# Nanobody design against CoA pyrophosphatase

Target, CoA pyrophosphatase: MSLGSLKARLIERLHSPESWRPDADAERSDFDLNPGLTPDGKPLKPAAVLVPVIAHADGATVLLTRRADTLTSHSGQIAFPGGRHEAGETAVQTALREANEEVGLDPAAVEVLGIMPAYRTGTGFLITPVIGWIAAAPELTAQDGEVADIFEVPWDFLMNVANHQRGHMDPPEGPRRWFWAMPFENRYIWGVTAGMIRALHDRLYEDVPDPEAAAAEDAA

Starting nanobody, numbered sequentially along the chain: QWQLVESGGGLVQAGGSLRLSCTASGFTFSSYIMGWYRQTAGNEREWVAWINDHGITNYADSVKGRFTISRDNAKNTVYLQMNSLKPEDTAVYYCAAIYIDIDDETYKIYWGQGTPVTVSS

Folding the sequences together gives this model.
Amino acid sequence: MSLGSLKARLIERLHSPESWRPDADAERSDFDLNPGLTPDGKPLKPAAVLVPVIAHADGATVLLTRRADTLTSHSGQIAFPGGRHEAGETAVQTALREANEEVGLDPAAVEVLGIMPAYRTGTGFLITPVIGWIAAAPELTAQDGEVADIFEVPWDFLMNVANHQRGHMDPPEGPRRWFWAMPFENRYIWGVTAGMIRALHDRLYEDVPDPEAAAAEDAA
Amino acid sequence: QWQLVESGGGLVQAGGSLRLSCTASGFTFSSYIMGWYRQTAGNEREWVAWINDHGITNYADSVKGRFTISRDNAKNTVYLQMNSLKPEDTAVYYCAAIYIDIDDETYKIYWGQGTPVTVSS
Repeated sequence: MSLGSLKARLIERLHSPESWRPDADAERSDFDLNPGLTPDGKPLKPAAVLVPVIAHADGATVLLTRRADTLTSHSGQIAFPGGRHEAGETAVQTALREANEEVGLDPAAVEVLGIMPAYRTGTGFLITPVIGWIAAAPELTAQDGEVADIFEVPWDFLMNVANHQRGHMDPPEGPRRWFWAMPFENRYIWGVTAGMIRALHDRLYEDVPDPEAAAAEDAA
Repeated sequence: QWQLVESGGGLVQAGGSLRLSCTASGFTFSSYIMGWYRQTAGNEREWVAWINDHGITNYADSVKGRFTISRDNAKNTVYLQMNSLKPEDTAVYYCAAIYIDIDDETYKIYWGQGTPVTVSS
């Protein structure tokens, strides 16, 4: 898919930024792979992330971070830039502010193409993904003490369902928890971040068969 | 107390093969992502391969087609079959157990002691 065709598809399939509401219901969640779990009724904490799509001449990439709150160089939360709203902020304002703070991304370099419906985390967040288009390689600086690493993943890798694995873990109490994982080189993209990427894939390419489901149908 | 114990390292000529093993104890092996990393003096540990709890594998580009990671959950053991070895594969190889912390939305890596591999030209 050309850069122009990708940008046009994003604009066509995303919600306009003006449609954002702070109390919108989540469409996708960490419970998508866990239909037997019942979410608790506690109030959700609103947040926003920037999904920064960088339009390199040889192909689009997505910018991600590894958070510095880990104890080792190979541990950590892989996440989009983002955080909780400050008083009076829209989702777009939050996403751009957090990206500027965390990775030094100039808000003026970002063309906001639209938003995804909110994503509910298992940890009590309601996240609005904001898709930003960046026409040229930006100048970036990792925020000391918060961001350990900034990296780019090819768009085609993230949008290829053959790279979407189902993982699980067995907590000490409670049922098995399933999650999406998208390992890219030494980057284990999983959980909330992988779930939002999968939701974006499904919104853009909904009619494309899941290779795992297609293989199961052929075997039956 | 849990531990990871590597074995199978040693000296081998270029073009040769080695099979590393890592035996785990003290935790539920089948629930962990297992991996191999390697380290040369003065450098950070480099990821080599990992295998998830369902047997899906992923490899560093530098070893694809030459190295194979596998696991035997009944024996609590992860393996790294290293073929077509090159002098640049010389390193201390570390077994890793990767715990997914779904409540904190992060992961933690537990390391073995390492097993040295030397590939002579």

All structures and outcomes here are computed predictions, and none has been measured in the lab.

1. H54S/N58T/E105N. Predicted binding is stronger than for the starting nanobody. In CDR3, E105 hydrogen-bonds to target T123 but sits near the like-charged target D30. Neutral asparagine gives up that bond and stays against target V192, plausibly relieving repulsion. In CDR2, T58 gains a hydrogen bond to target Q165, while S54 loses the histidine's contact with target W178. No swap can be credited alone, and all three carry forward as the current lead.

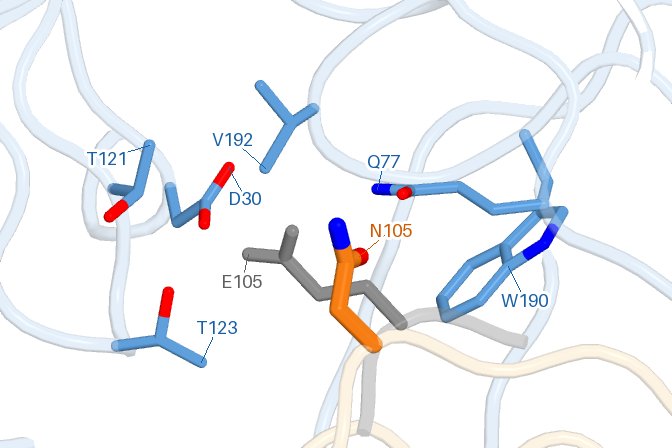
E105N near target D30, T123 and V192, with the old side chain gray, the new one orange and target residues blue. Each close-up shows one of several predicted models, with close polar atoms joined by dashes; a bond that most other predictions lack is treated as absent in the text.

2. I100L/Y107Q. The pair is computed to be favorable and joins the current lead. Leucine lies against the same target aromatics as isoleucine: F179, Y188 and W190. Q107 keeps the backbone-to-backbone hydrogen bond with target G76 but loses the tyrosine's packing against target Y188. Leucine's shape may suit the aromatic patch better, though the contacts do not explain the gain.

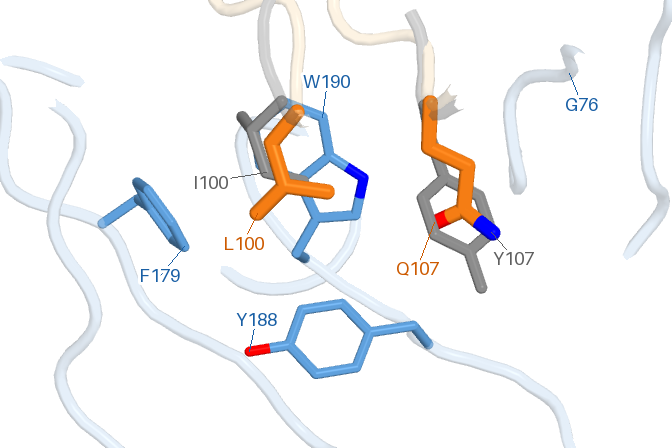
I100L and Y107Q with target G76, F179, Y188 and W190.

3. D101M/T106Y/K108H. Computed binding is about unchanged, so the current lead stays. The larger Y106 covers target S75 as well as G76, and binder D104 and Q107 pick up hydrogen bonds, without net benefit. Old and new residues at 101 and 108 only graze target W190 and S75 respectively, which suggests that both positions are peripheral.

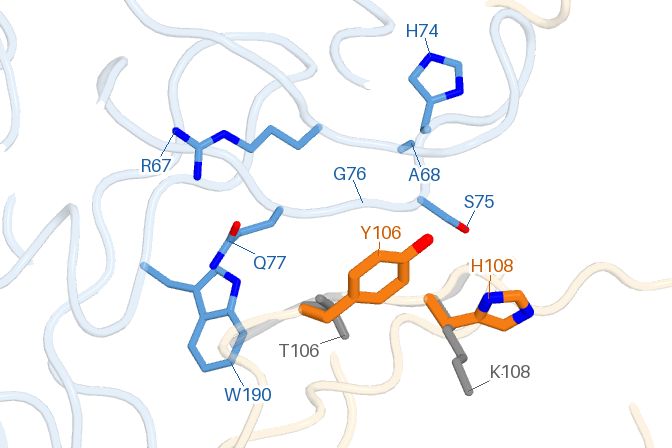
T106Y and K108H with target H74, S75, G76 and Q77.

4. N105V/K108F. This design is expected to be a much weaker binder than the current lead and is dropped. N105 rests against target V192 and hydrogen-bonds to its backbone. Valine has no polar group for such a bond and sits against target Q77 and T123 instead, while F108 makes fuller contact with target S75. A branched, nonpolar residue may fit poorly at 105, but either swap could be responsible.

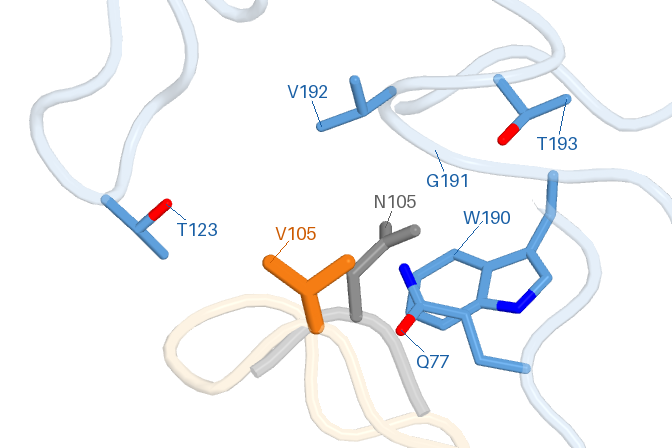
N105V among target Q77, T123, W190 and V192.

5. D53T. Computed binding goes up, and the swap enters the current lead. The aspartate in CDR2 already touches target H168 and hydrogen-bonds to it. Threonine keeps both interactions and adds a hydrogen bond to that histidine's backbone. As the only change, it earns the credit, probably because a hydroxyl can both donate and accept hydrogen bonds, whereas a carboxylate only accepts them.

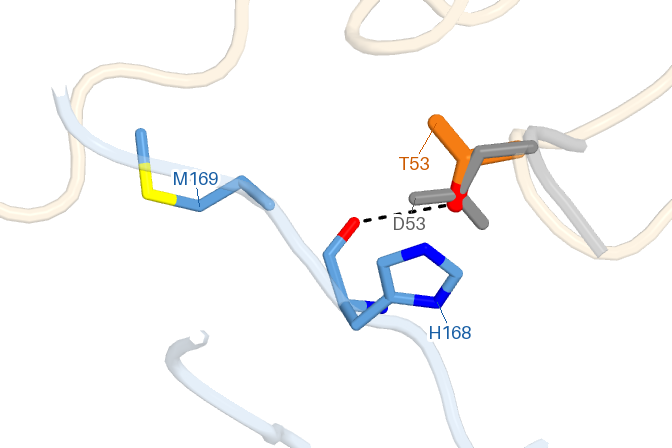
D53T beside target H168 and M169.

6. I33V/D103E. The design is superior by the score and becomes the current lead. In CDR1, the smaller V33 still meets target Y188, while E103 makes only glancing contact, much as the aspartate does. The clearer changes are elsewhere: binder I98 now reaches target Y188, and binder W50 trades contact with target R187 for a hydrogen bond to the backbone of target E185. Trimming position 33 may let these neighbors settle.

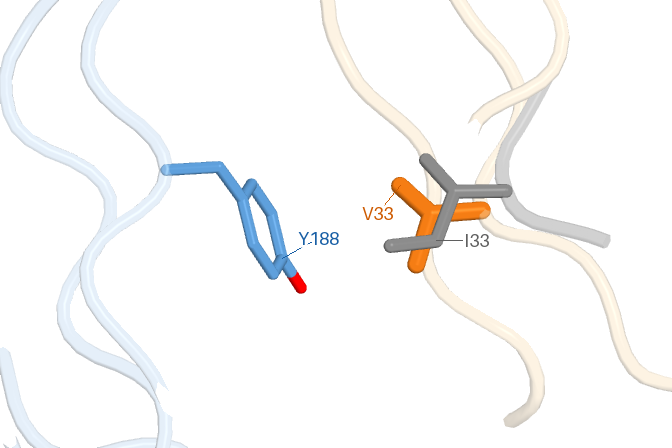
I33V beside target Y188.

7. V33A/D101E/I102V. Predicted binding is far weaker, and the current lead is kept. A33 still touches target Y188, E101 remains at the fringe of target W190, and V102 retains target M169, R177 and W190. Shrinking two hydrophobic side chains at once could loosen the fit, but the unchanged partners offer no clear explanation.

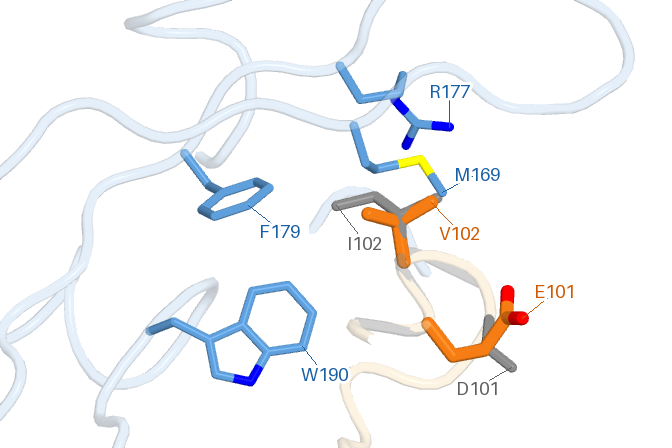
D101E and I102V with target M169, R177, F179 and W190.

8. I56P/T106S. By the score, this design is about level with the current lead, and it is not adopted. Proline takes over the isoleucine's contact with target Q165. Serine, lacking threonine's methyl group, only brushes target G76. Elsewhere, binder N52 gains a hydrogen bond to the backbone of target R166, and binder Q107 switches its bond from target W190 to the backbone of target Y188. These small changes may cancel.

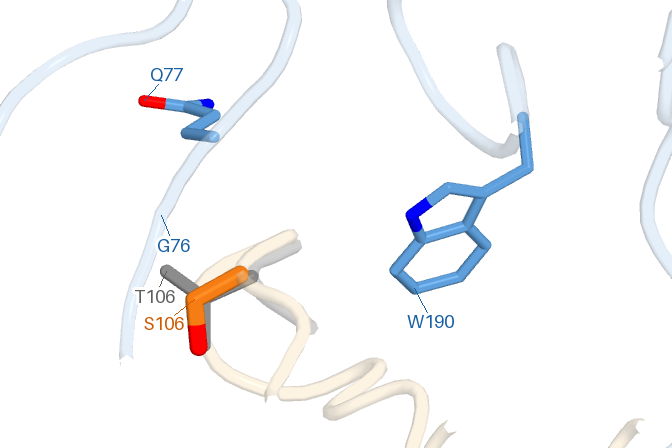
T106S near target G76, Q77 and W190.

9. S31N/S54L. The result is expected to be a stronger binder and replaces the current lead. Both serines hardly reach the target. In CDR1, N31 now lies against target M169 and D170 and hydrogen-bonds to the latter's backbone. In CDR2, L54 nestles against target R166, H168 and W178. Binder N52 also bonds to the backbone of target R166, and binder I102 reaches target F179. The longer side chains seem to fill unused space, though their shares cannot be separated.

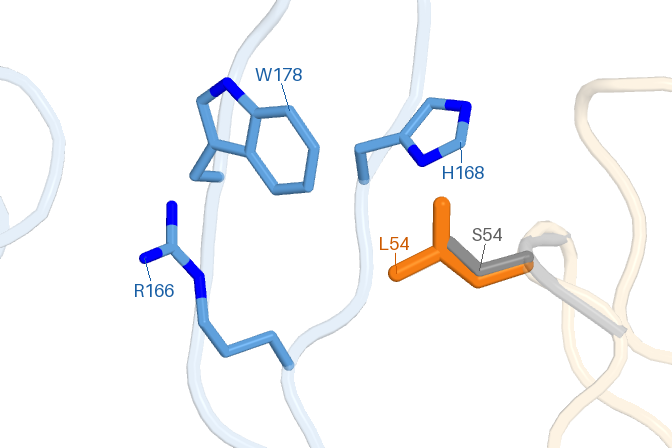
S54L with target R166, H168 and W178.

10. I102V/N105G. Predicted binding hardly moves, leaving the current lead in place. V102 keeps the isoleucine's partners. Glycine gives up the asparagine's packing against target W190 and V192 and its hydrogen bond to the V192 backbone, while binder E103 forms a salt bridge with target R177. That bridge may compensate, or the asparagine's contacts may simply be worth little.

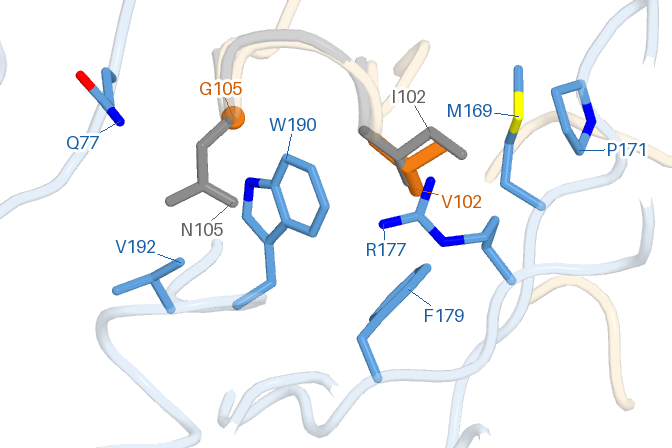
I102V and N105G with target Q77, M169, R177, F179, W190 and V192.

11. N52H/L100H. These swaps are computed to be highly unfavorable and are discarded. In the current lead, N52 hydrogen-bonds to target Q165 and the backbone of target R166, and L100 sits against target F179, Y188 and W190. The new design cannot be placed reliably on the target, so its contacts are unknown. Histidine may be too bulky for the polar site at 52, too polar for the aromatic site at 100, or both.

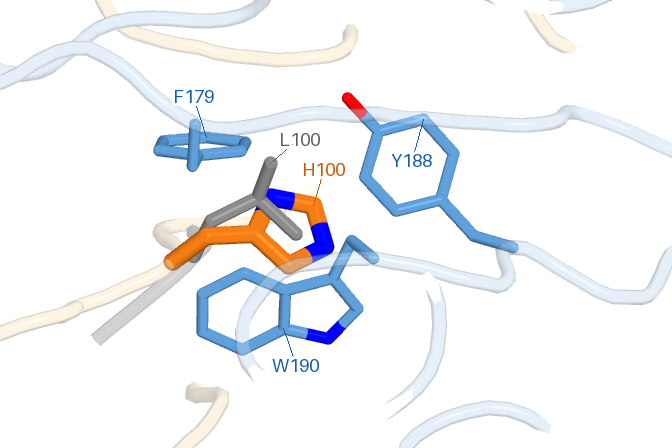
L100H with target F179, Y188 and W190.

12. T58I. Computed binding goes down sharply, so the current lead keeps T58. Isoleucine has no hydroxyl to hydrogen-bond with target Q165 and finds no lasting contact of its own. The nanobody also shifts, separating binder L54 from target W178, binder Y99 from target M169, and binder I102 from target W190. The small polar threonine thus appears to help position both CDR2 and CDR3.

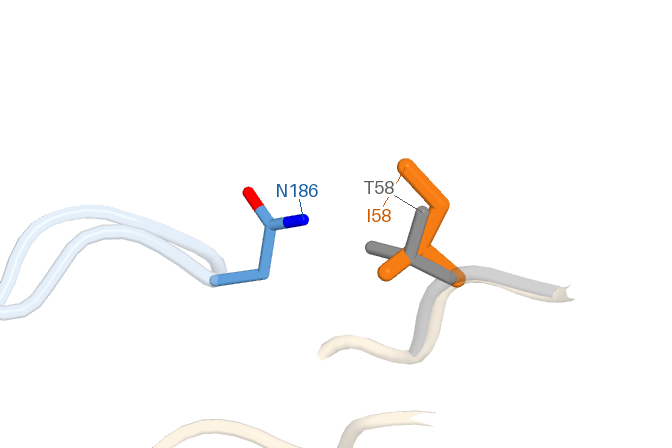
T58I near target N186, with the old binder laid onto the new pose.

13. L100I/N105E/Q107Y. This return to three starting residues is far inferior to the current lead by the score and is not kept. I100 meets the same aromatics as leucine. E105 loses the hydrogen bond to the backbone of target V192 and again puts negative charge near target D30. Y107 adds packing against target S75, I78 and Y188 but loses the glutamine's hydrogen bond to target W190. Repulsion is a plausible contributor, consistent with design 1, although it is not isolated here.

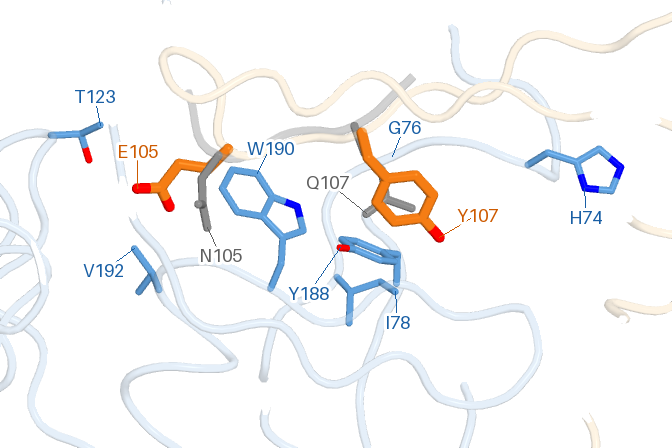
N105E and Q107Y with target G76, I78, T123, Y188, W190 and V192.

14. I102V. Alone, this swap is computed to be about neutral, and the current lead retains isoleucine. Though a carbon shorter, valine still contacts target M169, R177, F179 and W190. Elsewhere, binder T53 gains packing against target H168, and binder N105 loses its bond to the backbone of target V192. This tolerance suggests that the drop in design 7 comes from V33A, D101E or the combination of swaps.

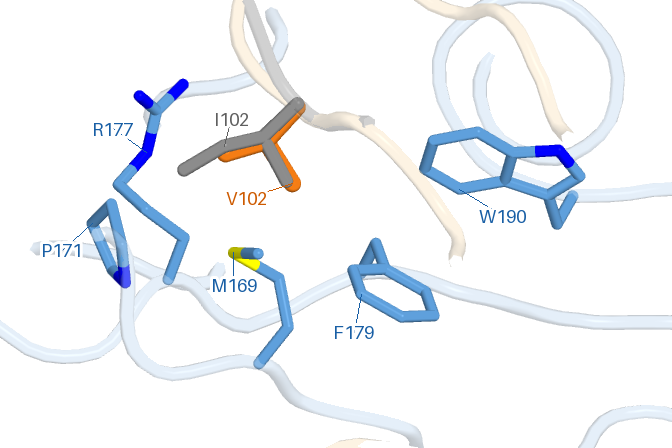
I102V among target M169, P171, R177, F179 and W190.

The best overall is design 9, whose predicted binding is far stronger than the starting nanobody's and whose interface is modelled with confidence. It carries S31N/I33V/D53T/H54L/N58T/I100L/D103E/E105N/Y107Q.

Final sequence: QWQLVESGGGLVQAGGSLRLSCTASGFTFSNYVMGWYRQTAGNEREWVAWINTLGITTYADSVKGRFTISRDNAKNTVYLQMNSLKPEDTAVYYCAAIYLDIEDNTQKIYWGQGTPVTVSS

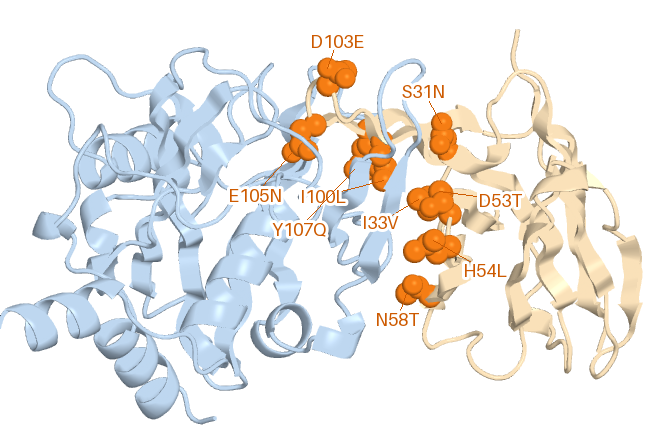
The whole final complex, with the target pale blue, the binder pale orange and side chains that differ from the start as orange spheres.

The predictions favor a binder that covers target F179, Y188 and W190 with aliphatic side chains: valine at 33, isoleucine at 98, leucine at 100, and isoleucine or valine at 102. Along target Q165 to D170, they favor compact, neutral hydrogen-bonding residues, namely binder N31, N52, T53 and T58, with leucine at 54 reaching target W178. The two threonines have the clearest support, since single swaps isolate each. Neutral residues are also favored at 105 (asparagine, with glycine apparently tolerated) and 107 (glutamine). Binder W47, W50 and W111 add aromatic contacts but are never varied.

The predictions disfavor isoleucine at 58 and, on evidence from combined swaps only, an acidic residue at 105 near target D30. N52H/L100H, N105V/K108F and V33A/D101E/I102V are also combinations to avoid, and added bulk at 106 or 108 brings no predicted gain in the designs tried.